Tuning an antibody Fv against ribosomal protein S6

The target is 30S ribosomal protein S6 from Treponema pectinovorum: MRKYELMTIFPIEEDKFKTASDAVRAVLAKFGATVDKEESYGDRDLTYVINKNKRGRFLLLTVSANPAKISEIETQLKLTNNLLKWLFVKIEDEKNN

The starting Fv is: VH: QVQLQQSGAELVKPGASVKLSCKASGYTMKFSIFQWVKQRPGQGLEWIGEILDFFDNDNYNQKFKGKATLTVDTSSSTAYMQLSSLTSEDSAVYYCANPRSPDVYWGQGTTLTVSS VL: DVVMTQTPLSLPVSLGDQASISCRSSQSALIDSGEHSFHWYLQKPGQSPKLLIYKVNNLVSGVPDRFSGSGSGTDFTLKISRVEAEDLGVYFCSQELGDRYTFGGGTKLEIK

A model of the two together, with the target as the first chain:
């Protein structure tokens, strides 16, 4: 198990945000990953529209996951409705934030 | 902790352009947001805009559109602000800031003096 | 187009006094989560601004409990129960509304 940061961007409408963020957590759980921390990066105008969304809700997840499962997690994230964008980054062997 | 090191003071002529820099160091995650703030002598703070270090996304205060251009070099964790068509109204201290909830980390400021 | 108005512009005090600084915004700081994205900063002479209070009434780690914040909607107040020399400087309110950030004009807390 390794630590990752997963940045996610959602629609700002509360029902769409809740449904999509819950779906992201379900994908992570399906592959044995756990969400250790969540940080809101807030709602922001998008420089370019994504799936008819002019604004996005940014949520940073700190995730413990099996590195061998990351590709499978990303495949399922691509199929997740109303997840506008995501990016996994591995946390380096320095002190955590 | 994030530390922000800004470039040194600038003395420039009216009509010129200048490019200010802000380098993030210390423990830095790839999801940095760089904000820029202007402070003229004896005046308050004005938010100029922000740029994200992880998506092609920037946002500007309408007042500074056409005046300021924000860029970032993700590989060096360095943000830049170019100020164009400089006038005496642009003489100020410019800060960069990096919000990390619940705190905000600030650079030391860069003094820009526009003088003929 | 958010305008934030601080009062007073200058607040002369003696050490040990109470101090109260007001900030009024032209638009509500209430966001969809039900929180207010309203903050207070302190800028000491020759230094960068530092966040003091976030989301109306939450003290940043290391800020003494003689500081407090209150308010809602468009009207917010920062109070210092007993002013100490380290509290002197310029206080700024700020508001985050959507992707816009706005600061008040500042209140200088200074010795009489």
């Amino acid at each position: 198990m390794r630590k990752y940061e997963l940045m996610t961007i959602f629609p700002i409408e509360e029902d769409k945000f809740k449904t999509a963020s819950d779906a992201v957590r379900a994908v992570l759980a399906k592959f044995g990953a756990t969400v250790d921390k969540e940080e809101s990066y807030g709602d922001r105008d998008l420089t370019y529209v994504i799936n008819k969304n002019k604004r996005g809700r940014f949520l940073l997840l700190t995730v413990s996951a099996n590195p061998a499962k990351i590709s499978e997690i990303e495949t399922q994230l691509k199929l997740t409705n109303n997840l506008l964008k995501w990016l996994f980054v591995k946390i380096e062997d320095e002190k955590n934030n | 902790q994030v530390q922000l090191q800004q470039s040194g003071a600038e003395l420039v002529k009216p009509g010129a352009s200048v490019k200010l820099s802000c380098k993030a160091s210390g423990y830095t995650m790839k999801f940095s947001i760089f904000q820029w703030v202007k402070q003229r002598p004896g005046q308050g703070l004005e938010w100029i805009g922000e740029i994200l270090d992880f998506f092609d996304n920037d946002n500007y205060n309408q007042k500074f559109k056409g005046k300021a251009t924000l860029t970032v070099d993700t590989s060096s964790s360095t943000a830049y602000m170019q100020l164009s068509s400089l006038t005496s109204e642009d003489s100020a201290v410019y800060y960069c800031a990096n919000p990390r909830s619940p705190d905000v980390y600030w650079g030391q400021g860069t003094t820009l003096t526009v003088s003929s | 187009d958010v305008v934030m108005t601080q009062t007073p512009l200058s607040l002369p005090v003696s050490l040990g006094d109470q101090a109260s600084i007001s900030c009024r915004s032209s638009q509500s700081a209430l966001i969809d989560s039900g929180e207010h994205s309203f903050h207070w900063y302190l800028q000491k002479p020759g230094q960068s601004p530092k966040l003091l209070i976030y989301k109306v009434n939450n003290l940043v780690s290391g800020v003494p409990d003689r500081f407090s914040g209150s308010g809602s909607g468009t009207d917010f107040t920062l109070k210092i129960s007993r002013v100490e020399a380290e509290d002197l400087g310029v206080y700024f309110c700020s508001q985050e509304l959507g992707d816009r950030y706005t600061f008040g004009g500042g209140t200088k807390l200074e010795i009489k």

The site is mostly beta strand. A hydrophobic patch (M7, Y41, F58, L60, L87, V89) is bordered by charged residues such as E5, E39, R44 and D45, and by a loop carrying T47. Target residues have no prefix, while H: and L: mark the binder's heavy and light chains, each numbered sequentially. All structures and outcomes here are computed, and none is confirmed by experiment. Each step modifies the best design so far, the template.

Step 1 swaps D to N at position H:56, N to F at H:59, S to T at H:101 and D to L at L:99. H:N59 hydrogen-bonds to the D45 backbone, L:D99 rests against D45, and the other two only graze the target. Put into the template, the swaps severely impair predicted binding. No reliable pose emerges, so contacts cannot tell us why.

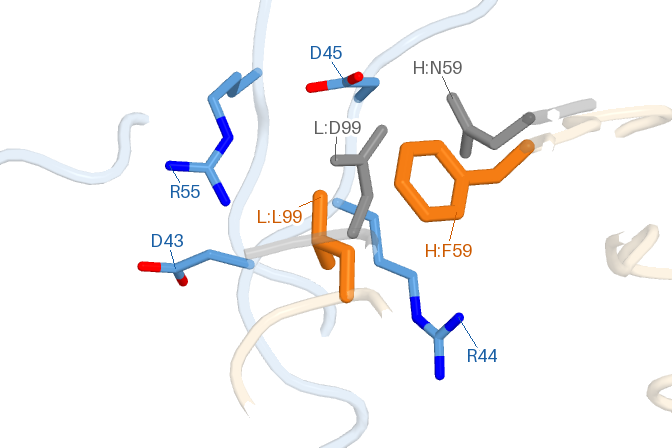
D to L at L:99 and N to F at H:59 near R44 and D45, with old side chains gray, new ones orange and target residues blue. In every panel, a dashed line is a polar contact in that particular model; the description keeps to bonds found in a majority of the models.

Step 2 swaps F to L at position H:54, F to Y at H:55, N to D at H:59 and Y to L at L:101. The phenylalanines together cover M7, I9, F58 and K85, H:N59 bonds to D45, and L:Y101 brushes R44. For predicted binding, the set is highly detrimental. The placement is again too uncertain to interpret.

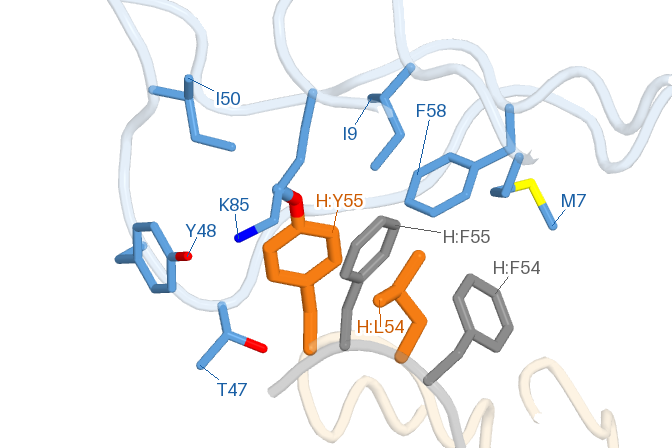
F to Y at H:55 and F to L at H:54, with M7, I9, F58 and K85.

Step 3 swaps L to F at position H:52 and N to Y at H:57. H:L52 sits on F58, while H:N57 touches L46 and hydrogen-bonds to D45 and T47. The outcome is a much less stable modelled complex. H:F52 keeps F58, but H:Y57 lies against R44, and H:F54 leaves M7 and F58. Losing the small amide's backbone bonds is a likely cost.

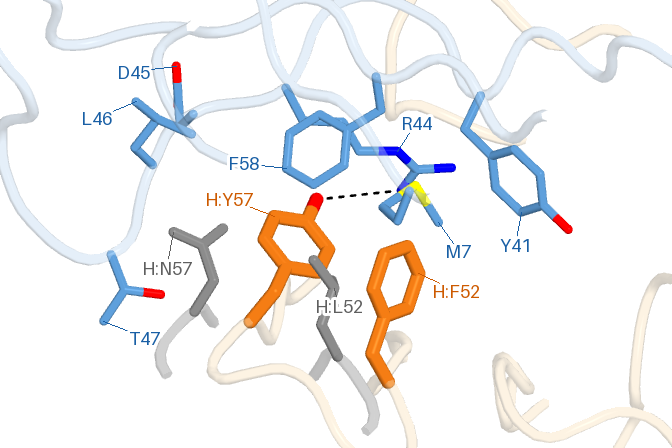
N to Y at H:57 and L to F at H:52, with R44, D45, T47 and F58.

Step 4 swaps F to L at position H:55 and D to Y at H:58. H:F55 contacts I9, F58 and K85, and H:D58 bonds to T47 through backbone and side chain. In the template, the pair boosts predicted binding and is carried forward. H:L55 retains F58 and K85, while H:Y58 keeps the backbone bond and leans on T47. Leucine seems sufficient here, and the ring may add useful packing.

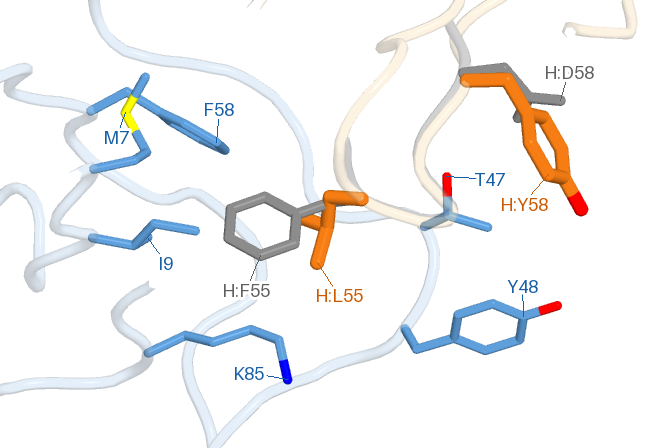
F to L at H:55 and D to Y at H:58, with T47, F58 and K85.

Step 5 swaps Y to I at position H:58 and G to N at L:98. The tyrosine rests on T47, and the glycine skims D43, R44 and R55. As far as predicted binding goes, this is detrimental. H:I58 keeps only the backbone bond, L:N98 hardly reaches R55, and nearby heavy-chain residues lose contacts with L46, Y48 and F58. Packing is probably surrendered for too little return.

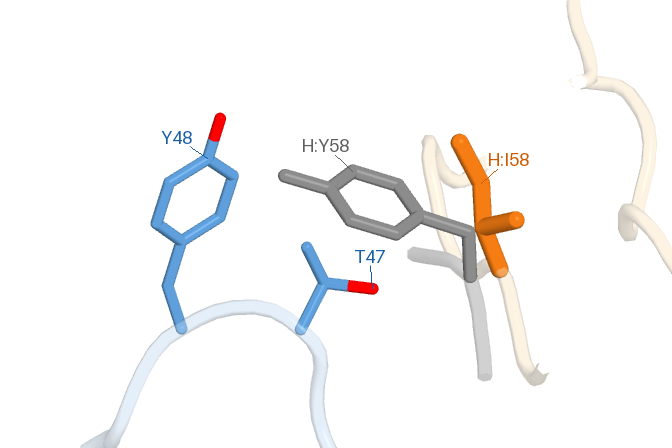
Y to I at H:58, beside T47 and Y48.

Step 6 swaps M to S at position H:29 and F to Q at H:54. In this template H:M29 has no consistent partner, while H:F54 covers M7, Y41, F58 and L87. The result is a more stable modelled complex, which becomes the template. H:S29 hydrogen-bonds to E5 and Y41, the H:K30 backbone bonds to E5, and H:Q54 meets V89. H:L55 takes over M7 and L87, which may explain why the ring can be spared.

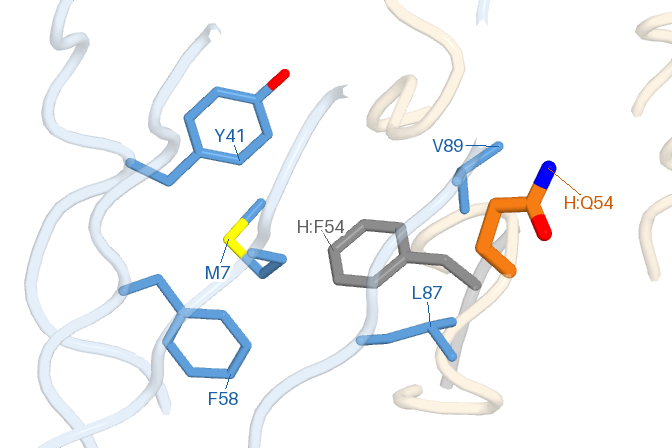
F to Q at H:54, with M7, Y41, F58, L87 and V89.

Step 7 swaps Y to I at position H:27, F to M at H:31, N to G at H:59 and R to Y at H:100. H:Y27 is peripheral, H:F31 fills the hydrophobic patch, H:N59 bonds to D45, and H:R100 salt-bridges E39. Swapped into the template, these sharply weaken predicted binding. H:M31 keeps most of the ring's contacts but not its Y41 packing. The D45 bond and E39 bridge also vanish, so several losses may add up.

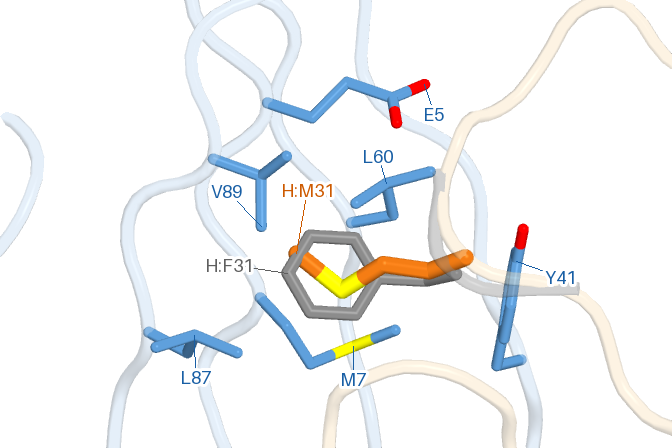
F to M at H:31, among E5, M7, Y41, L60, L87 and V89.

Step 8 swaps L to F at position H:52 and D to S at H:56. The leucine contacts F58, and the aspartate grazes T47. For expected binding, the pair is detrimental. H:F52 reaches Y41 and R44 as well as F58, while H:S56 stays marginal. The contacts do not explain the drop, though the ring may be too bulky.

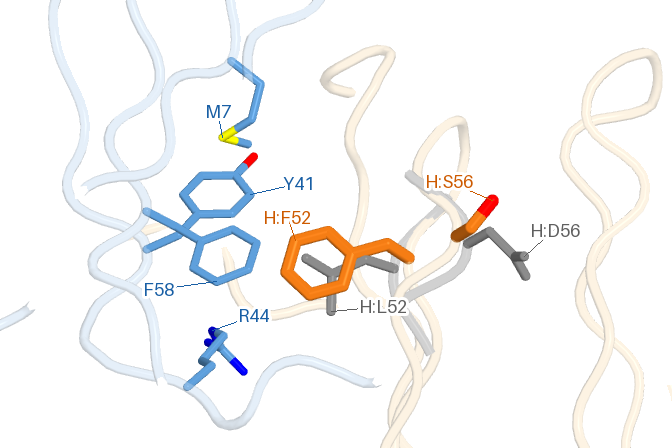
L to F at H:52 and D to S at H:56, with Y41, R44 and F58.

Step 9 swaps Y to F at position H:27, S to F at H:29, L to P at H:52 and D to T at L:99. H:Y27 skims K37, H:S29 bonds to E5 and Y41, H:L52 meets F58, and L:D99 meets D45. The modelled complex comes out greatly destabilized. L:T99 finds R44, but H:F29 cannot make serine's bonds, H:P52 loses F58, and H:F31 loses its Y41 bond. Both heavy-chain loops are probably disturbed.

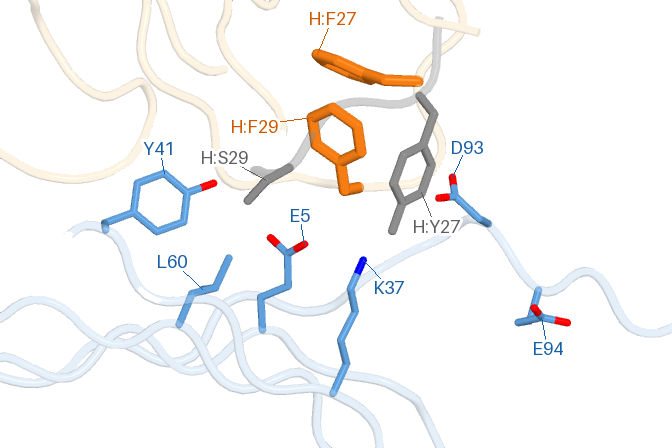
S to F at H:29 and Y to F at H:27, with E5, K37 and Y41.

Step 10 swaps S to G at position H:29, L to V at H:52, L to F at H:55 and R to N at H:100. The serine bonds to E5 and Y41, the leucines share F58, and the arginine pairs with E39. In the template, these changes badly impair predicted binding. There is no trustworthy pose, but removing two polar anchors is a plausible cause.

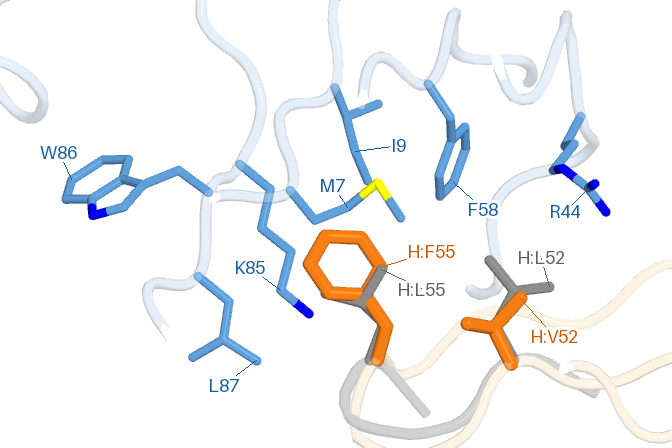
L to F at H:55 and L to V at H:52, with M7, F58 and L87.

Step 11 swaps E to N at position H:50, Q to M at H:54, L to F at H:55 and D to K at L:99. H:E50 salt-bridges R44, H:Q54 touches V89, H:L55 covers M7, F58 and L87, and L:D99 adjoins D45. For predicted binding, this is strongly detrimental. The pose shifts, with H:N50 hydrogen-bonding to R44, H:F55 spreading wider and L:K99 bridging to E39. These contacts apparently cannot repay the lost R44 salt bridge and the losses at Y41 and T47.

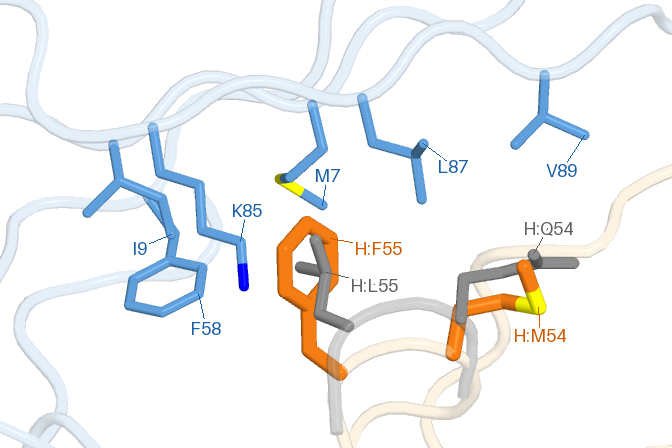
L to F at H:55 and Q to M at H:54, with M7, F58, L87 and V89.

Step 12 swaps N to K at position H:57, Y to Q at H:58, S to T at H:101 and D to E at L:99. The first two bond to T47, H:S101 brushes E39, and L:D99 rests on D45. The outcome is a far less stable predicted complex. L:E99 gains a bond to the D45 backbone but still faces a like charge. H:K57 and H:Q58 make none of their predecessors' bonds, probably the main damage.

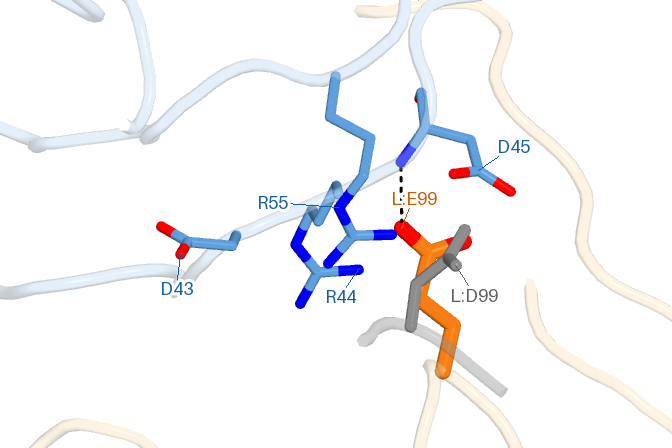
D to E at L:99, with D43, R44, D45 and R55.

Step 13 swaps L to I at position H:52, Y to I at H:58, G to N at L:98 and D to G at L:99. The old residues respectively contact F58, hold T47, skim R55 and press against D45. Placed in the template, the set boosts predicted binding and is kept. H:I52 retains F58 and H:I58 the T47 backbone bond. L:N98 lies against R44 and R55 and bonds backbone to backbone with D45, while L:D32 gains a bridge to R57. Two of these swaps lost ground in step 5, so context matters. Glycine may remove charge repulsion and let its neighbor settle, although H:I52 could also contribute.

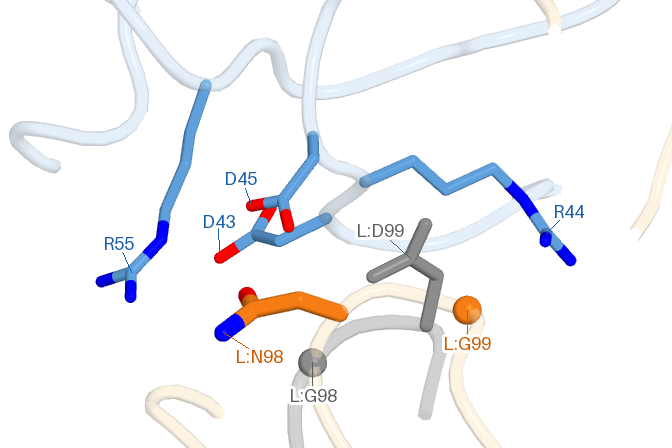
G to N at L:98 and D to G at L:99, with D43, R44, D45 and R55.

Step 14 swaps I to L at position H:33 and N to K at H:59. H:I33 sits on Y41, and H:N59 bonds to the D45 backbone. As far as modelled binding goes, the pair is detrimental. H:L33 adds contact with R44, but H:K59 loses the bond and brings positive charge near that arginine, a likely penalty.

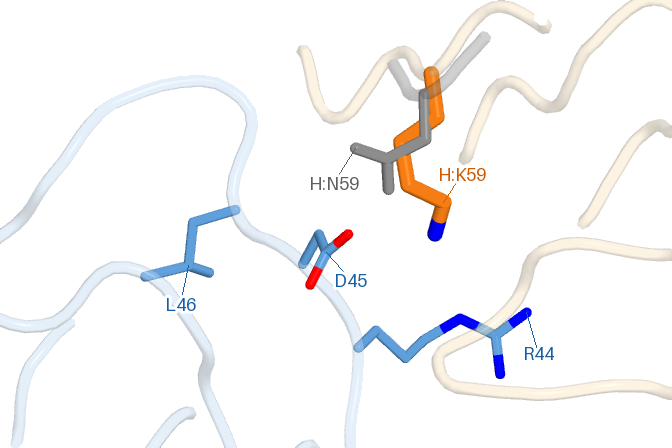
N to K at H:59, beside R44, D45 and L46.

Step 15 swaps S to F at position H:29, E to L at H:50, R to K at H:100 and G to F at L:99. H:S29 bonds to E5 and Y41, H:E50 pairs with R44, H:R100 pairs with E39, and L:G99 grazes D43 and R44. The predicted result is a heavily destabilized complex. Without a dependable pose, lost polar pairing and added bulk are only suspects.

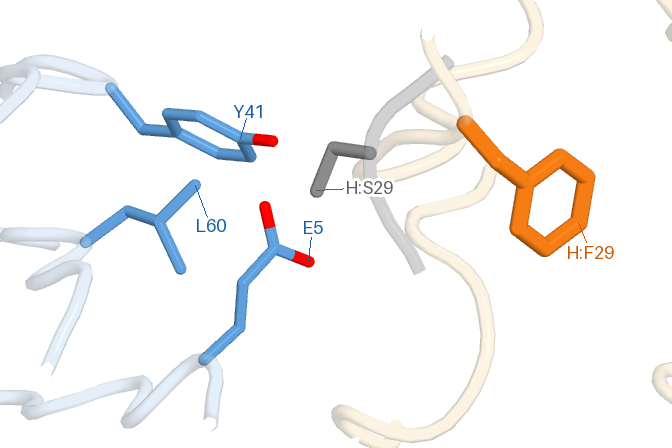
S to F at H:29, laid onto the template's pose, with E5, Y41 and L60.

The best design combines steps 4, 6 and 13, and is predicted to bind far better than the start, with a confidently modelled interface: VH: QVQLQQSGAELVKPGASVKLSCKASGYTSKFSIFQWVKQRPGQGLEWIGEIIDQLDNINYNQKFKGKATLTVDTSSSTAYMQLSSLTSEDSAVYYCANPRSPDVYWGQGTTLTVSS VL: DVVMTQTPLSLPVSLGDQASISCRSSQSALIDSGEHSFHWYLQKPGQSPKLLIYKVNNLVSGVPDRFSGSGSGTDFTLKISRVEAEDLGVYFCSQELNGRYTFGGGTKLEIK

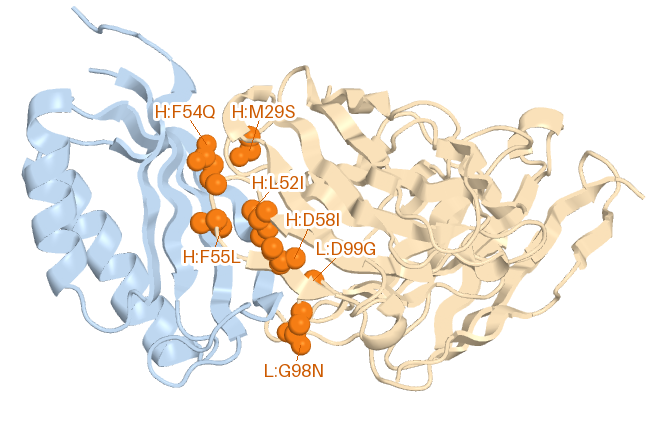
The final complex, with the target pale blue, the binder pale orange and side chains that differ from the start as orange spheres.

So what does S6 want? No swap is tested alone, so individual credit is tentative. On the hydrophobic patch, the predictions favor an aromatic H:F31 supported by aliphatic H:I33, H:I52 and H:L55, with H:K30 and H:Q54 against V89. Around it they favor small hydrogen-bonding side chains: H:S29 for E5 and Y41, and H:N57 and H:N59 for the backbone at D45 and T47. Position H:58 holds T47 through its own backbone, and L:N98 fares well with glycine beside it.

The favored charge pairs are H:E50 with R44, H:R100 with E39, L:D32 with R57 and L:R100 with D45. The predictions argue against phenylalanine at H:29 or H:52, replacing H:N57 or H:N59, and putting like charges beside R44 or D45.